Substitutions in a minibinder against Hirsutella EthD

The target is the ethyl tert-butyl ether degradation protein EthD from Hirsutella.

Target sequence: MPAIVMITYARSPDLQFNHSHYYSTHMPLCNQKWAKYGFQSWDVVEMTEDSPYALMCVMRWTSMEAYQKAMQEEGAEIMADIKNFTNVRPVALKGTVKEQWSAGK

Starting binder sequence: GKLTLEEAYKKYEKKLKALRKEFEENPEAVTVEEAKEMLYKVFDKFLETVDKKVAEEEKKAKILVDYFIDQAEENTNYMIEEVKKAKAAQ

Co-folded model of the target and the binder:
């Protein structure tokens, strides 16, 4: 069953976030490291001001097992890069897709 | 000398990957309890390496240290669950 993993960055007065590095280096590193693990897509979302999160990356995986294996085997460099774009610890919210609808063609 | 946090975690990653391969290739070679002991030993070795061999300057970044440790713990627990599932399917 497909999985969604939402990587969240908490909003705070002292939040530092380098968007250029995130888009040009961090996310391409994820693509490179996780391509063979069922990593399907991501959206980086700038959250509305009423959200407790400033930014969220919504990742889609072929399964929860694929995500866990990717983190187990190719997580080191990705985690080490976090300090290069933010001063907050990301929090991962994870789930399996049970129902889905889309406005298809 | 002194390791970075990433280097310490990569040593743990390699050991975990090797154990996954052993468990997948020889699922009958160990019991669930033996697999847990092997996995906890690898995790405990990572914690020891962070404490004793990672540069103190690296450890001042507590957010990053905690992130690596928590991910290693999550990986270890998930691998234990995978071993349990493989045993139940036999």
């Amino acid at each position: 069953m497909p999985a969604i993993v939402m990587i969240t960055y908490a909003r705070s007065p002292d939040l530092q976030f380098n968007h250029s590095h995130y888009y040009s280096t961090h996310m391409p590193l994820c693509n490179q490291k996780w391509a063979k693990y069922g990593f399907q897509s991501w959206d980086v979302v700038e959250m509305t001001e009423d959200s407790p999160y400033a930014l969220m990356c919504v990742m889609r995986w072929t399964s929860m097992e694929a995500y866990q294996k990717a983190m187990q085997e190719e997580g080191a460099e990705i985690m080490a890069d976090i300090k290069n774009f933010t001063n907050v610890r990301p929090v991962a919210l994870k789930g399996t897709v049970k129902e889905q609808w889309s406005a298809g063609k | 000398g002194k390791l970075t946090l990433e280097e310490a975690y990569k040593k743990y990653e390699k050991k975990l990957k090797a154990l996954r391969k052993e468990f997948e290739e020889n699922p009958e070679a160990v019991t669930v309890e033996e697999a847990k002991e092997m996995l906890y030993k690898v995790f405990d070795k990572f914690l020891e390496t962070v404490d004793k061999k990672v540069a103190e300057e690296e450890k001042k970044a507590k957010i990053l240290v905690d992130y690596f440790i928590d991910q290693a713990e999550e990986n270890t627990n998930y691998m234990i669950e995978e071993v349990k599932k493989a045993k139940a399917a036999q």

All structures and binding changes described here are computational predictions, not experimental observations.

The first mutant carries E74K in helix 4 of the binder, where E74 hydrogen bonds to target Q68 and forms a salt bridge with target K94. On this prediction, E74K would make binding much weaker than in the starting design. The mutant has no reliably modelled position on the target. A likely cause is that lysine turns an attraction to K94 into a repulsion.

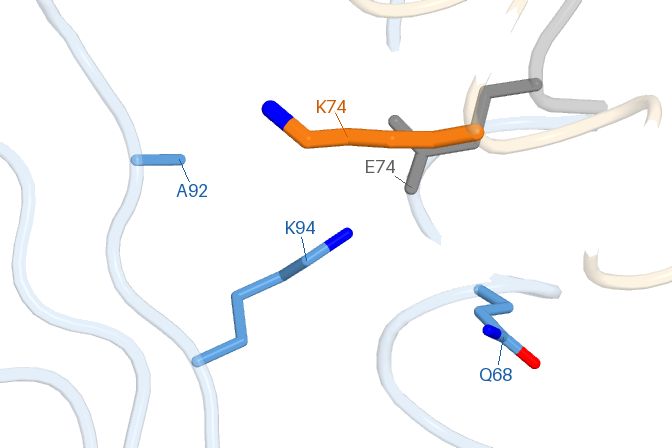
E74K near target Q68, A92 and K94, with the old side chain in gray, the new one in orange and target residues in blue. Throughout, dashed lines are the polar contacts of just the one model drawn; the text goes by what most predictions agree on, which may be fewer bonds.

L16F, also made on the starting design, replaces a helix 1 leucine that rests against target Q72. Once it is introduced, the binder is predicted to bind more tightly, and this mutant becomes the running best. F16 still meets Q72, perhaps covering it better with a flat ring. Elsewhere, binder L64 and F68 gain contact with target I82 and A76, respectively, while binder E13 loses its hydrogen bonds to the target backbone.

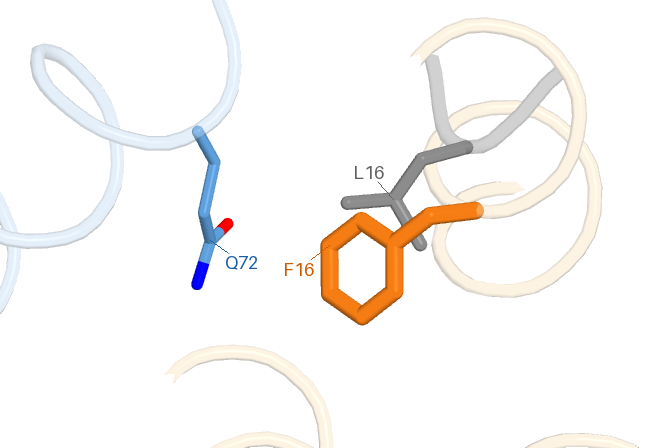
L16F beside target Q72.

I63W changes a helix 4 residue that lies against target loop residues N87, V88 and R89. If it is engineered into this binder, the target is expected to find it a tighter partner, and the substitution is carried forward. W63 keeps those contacts, reaches target I82 and hydrogen bonds to the backbone of N87. The indole probably helps by spanning loop and helix while offering a hydrogen bond donor that isoleucine lacks.

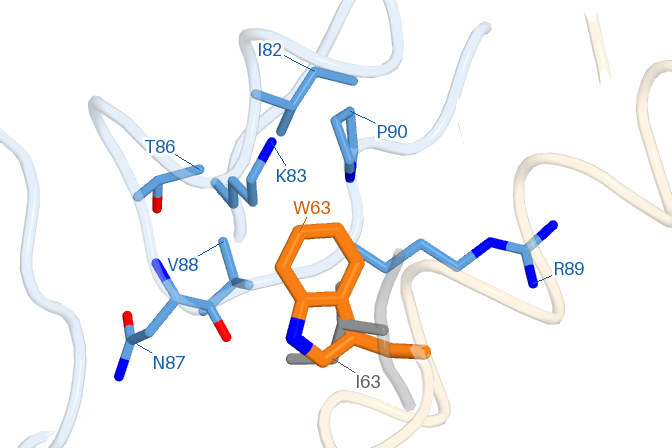
I63W with target I82, K83 and the loop from T86 to P90.

R20W replaces a helix 1 arginine that hydrogen bonds to target Q72, pairs with target E73 and lies against the like-charged target K69. Built from the running best, this mutant is computed to be the weaker binder and is set aside. W20 makes no lasting contact with the target, which suggests that a bulky ring is poorly accommodated beside this polar patch.

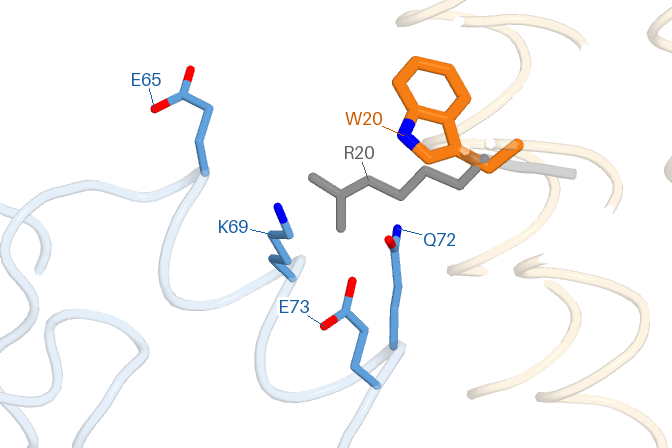
R20W near target E65, K69, Q72 and E73.

The next mutant combines E13A and Y67L. In helix 1, E13 touches target E73 and hydrogen bonds to the backbone of G75; in helix 4, Y67 contacts target M79, I82, R89 and P90. The pair probably leaves the binder holding the target more tightly, as modelled, and both join the running best. The A13 backbone hydrogen bonds to target Q72, and L67 retains M79 and R89. Binder Y9 gains a hydrogen bond to the backbone of target M71, and binder K17 a salt bridge with target E73. Smaller side chains may let the helices settle more favorably, although neither substitution can be credited alone.

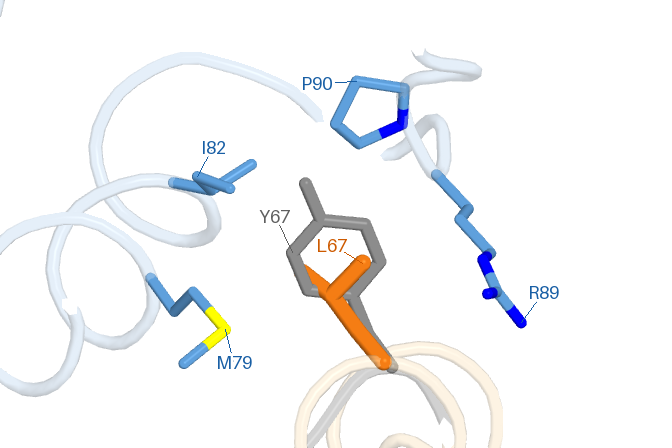
Y67L with target M79, I82, R89 and P90.

A13S and Q71N are made together. Binder A13 bonds through its backbone to target Q72, and Q71 in helix 4 sits against target M71 and M79. In summary, the prediction for this pair is a large setback, and it is dropped. S13 touches Q72 and bonds to its backbone, but N71 only grazes target M71 and Q72, and the salt bridge from binder R20 to target E73 disappears. Asparagine may be too short to pack against the methionines, though the serine could also contribute.

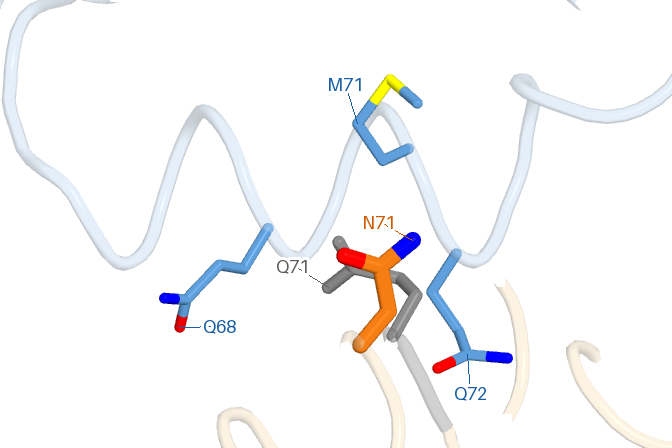
Q71N near target Q68, M71 and Q72, with the old binder superimposed on the new pose.

Y9E and Y78Q replace a tyrosine in each contacting helix. Y9 in helix 1 contacts target A76 and M79 and hydrogen bonds to the backbone of M71; Y78 in helix 4 contacts target E65 and Q68 and bonds to the backbone of E65. On this prediction, the pair would make binding weaker, and it is not kept. E9 still meets A76 and M79, and Q78 touches Q68 and bonds to target Q72, but the original backbone bonds are gone. Lost aromatic surface, or a charge beside nonpolar residues, could be responsible.

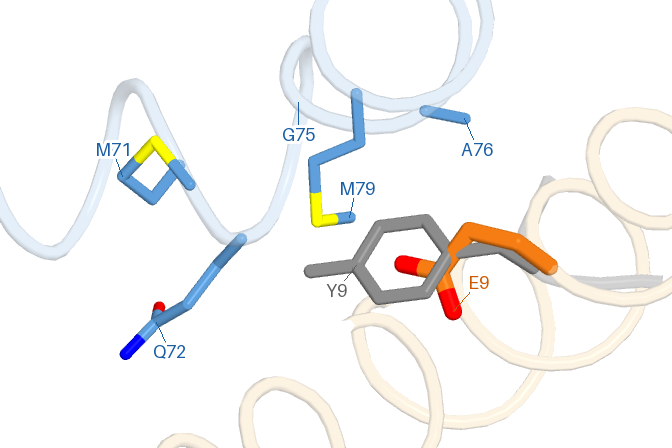
Y9E with target M71, Q72, G75, A76 and M79.

F68L and N75A both fall in helix 4, where F68 lies on target M79 and A80, and N75 on target Q72. Once they are introduced, the design becomes a weaker binder in the model, so the running best stands. L68 keeps only M79, A75 scarcely reaches Q72, and binder L67 also loses contact with M79. Thinner packing is a plausible cause, but the share of each substitution is unresolved.

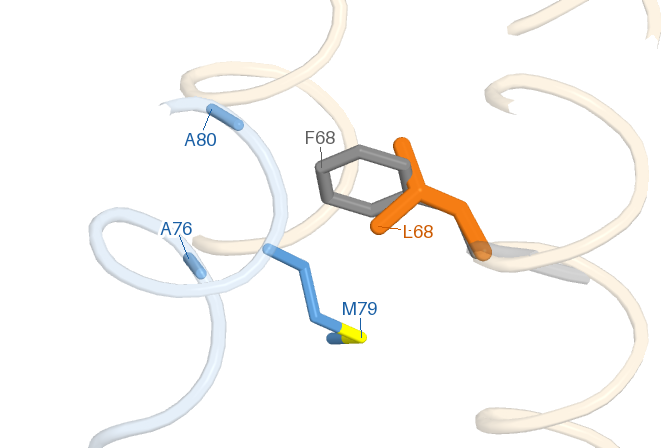
F68L with target A76, M79 and A80.

Y9F removes the hydroxyl from the binder tyrosine that bonds to the backbone of target M71 and touches A76 and M79. If it is engineered into the binder, the target is predicted to find an essentially unchanged partner, and Y9 stays. F9 keeps the packing without the hydrogen bond, suggesting that the hydroxyl is dispensable.

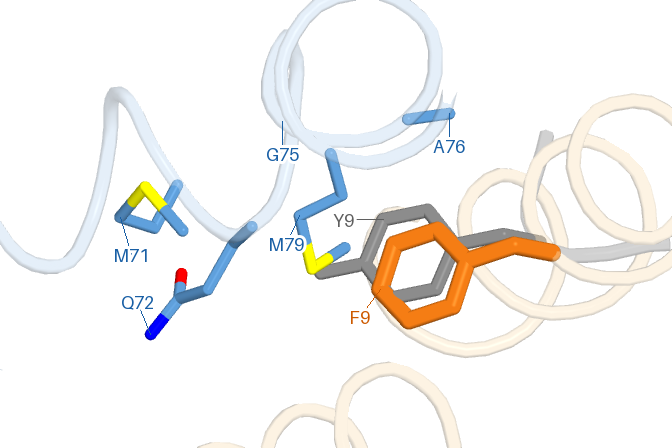
Y9F with target M71, Q72, G75, A76 and M79.

L67I moves the branch point of the binder side chain that meets target M79 and R89. Built from the running best, the mutant is computed to bind neither more strongly nor more weakly, and is not adopted. I67 touches the same residues, so either aliphatic shape appears to fit.

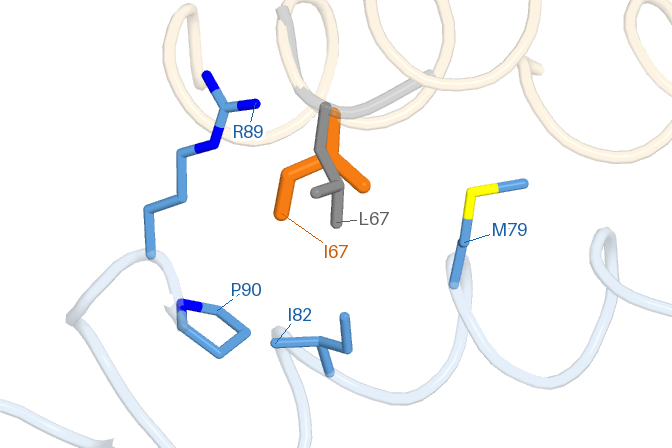
L67I with target M79, I82, R89 and P90.

A13Y is paired with W63L. Binder A13 has its backbone bond to target Q72, while W63 now contacts target I82, K83, N87 and R89. By the model's account, the pair probably leaves the binder holding the target far less tightly, and it is discarded. No dependable bound arrangement emerges, so the new contacts are unknown. Tyrosine may crowd the space that alanine occupies, leucine may fail to cover the target loop, or both.

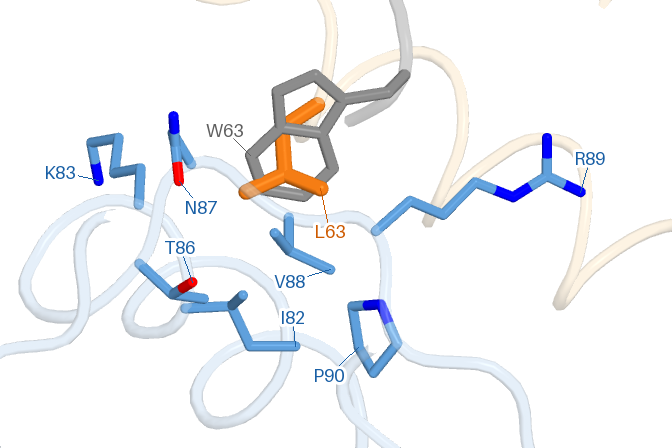
W63L with target I82, K83 and the loop from T86 to P90.

K15N in helix 1 and K53E in helix 2 alter binder lysines that have no persistent contact with the target. In summary, the predicted change is neutral, and both lysines stay. Neither new residue engages the target, which probably explains the indifference.

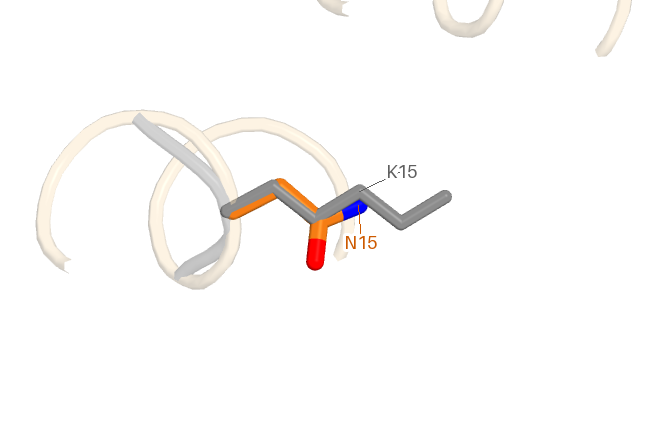
K15N, with no target residue near enough to be drawn.

Y78F takes the hydroxyl from the binder tyrosine that rests on target E65 and Q68 and bonds to the E65 backbone. On this prediction, it would make binding about the same, and Y78 is retained. F78 loses the bond but still covers both residues. As at binder position 9, the ring seems sufficient.

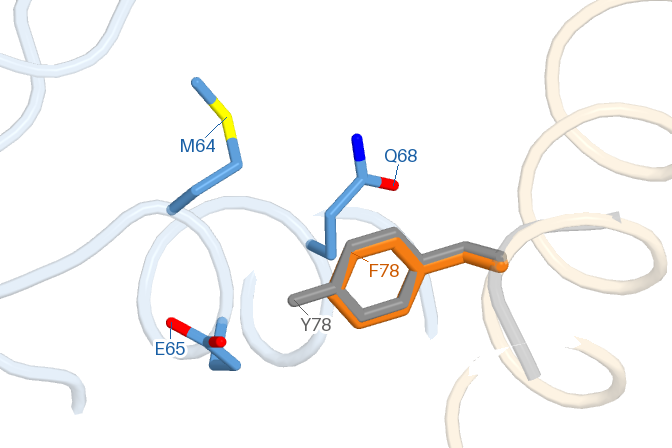
Y78F with target M64, E65 and Q68.

D70V replaces the helix 4 aspartate that forms a salt bridge with target R89. Once it is introduced, the binder is predicted to become much weaker, and the mutant is rejected. The complex can no longer be modelled with confidence. Valine cannot balance the arginine's charge, and its branching near the backbone may also disfavor the helix.

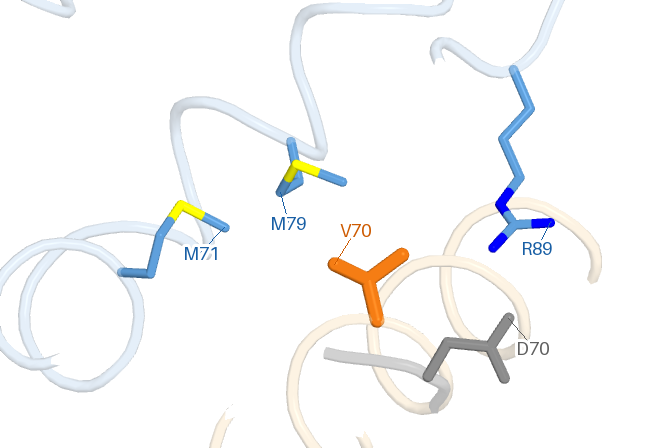
D70V near target M71, M79 and R89.

F68V shrinks the binder residue that lies on target M79 and A80. If it is engineered in, the target is expected to find much the same partner, so F68 remains. V68 holds only M79, while binder Y9 and L67 pick up target G75 and P90, respectively. The ring thus appears unnecessary, which points toward N75A in the earlier F68L and N75A setback without proving it.

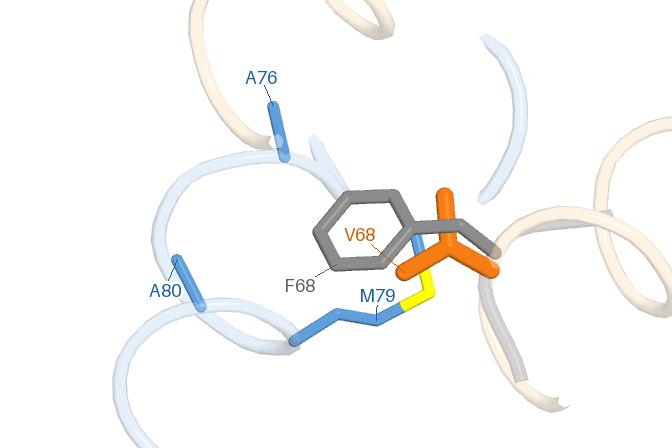
F68V with target A76, M79 and A80.

R20L removes the binder arginine that touches target K69, hydrogen bonds to Q72 and forms a salt bridge with E73. Built from the running best, this mutant is neither stronger nor weaker in predicted binding and is not carried forward. L20 has no stable contact with the target. The arginine's attractions may be largely offset by repulsion from K69 and the cost of shedding water.

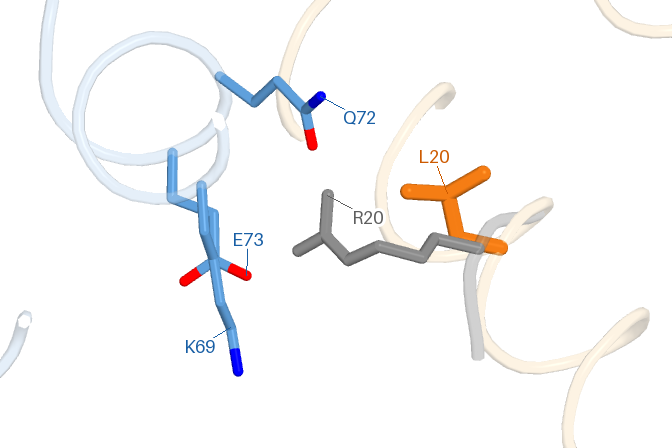
R20L near target K69, Q72 and E73.

R20N puts a short amide in place of the same arginine, with its contacts to target K69, Q72 and E73. As computed, it probably leaves the binder holding the target just as tightly, and R20 stays. N20 only brushes Q72. Together with R20L, this implies that R20W suffers from the tryptophan itself more than from the missing arginine.

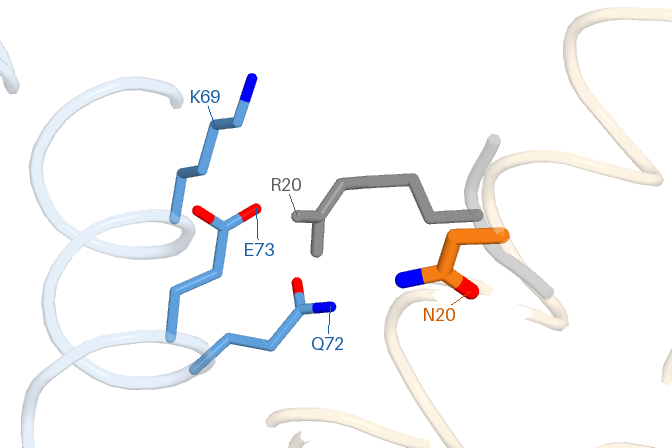
R20N near target K69, Q72 and E73.

The best design overall carries E13A, L16F, I63W and Y67L. It is predicted to bind far better than the starting design, and its interface is modelled with confidence.

Final binder sequence: GKLTLEEAYKKYAKKFKALRKEFEENPEAVTVEEAKEMLYKVFDKFLETVDKKVAEEEKKAKWLVDLFIDQAEENTNYMIEEVKKAKAAQ

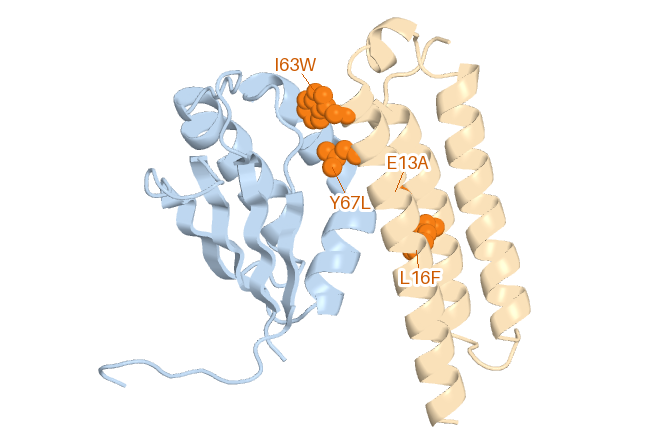
The final complex, with the target in pale blue, the binder in pale orange and side chains that differ from the start as orange spheres.

The predictions favor a binder whose helix 4 presents acidic side chains at positions 70 and 74, opposite target R89 and K94, and a tryptophan at 63 against target I82 and the loop around N87. In helix 1, they favor phenylalanine at 16 against target Q72. Alanine at binder position 13 and leucine at 67 are favored as a pair, with isoleucine serving equally at 67, and position 68 accepts phenylalanine or valine against target M79. Keeping binder Q71, N75 and aromatic rings at 9 and 78 also appears favorable, although the cost of replacing them is seen only in paired substitutions. Either tyrosine can lose its hydroxyl, and binder positions 15, 20 and 53 allow some variation.

The predictions weigh most heavily against lysine at binder position 74, valine at 70, and the combinations that enlarge residue 13 while shortening residue 63 or 71. They also disfavor tryptophan at 20.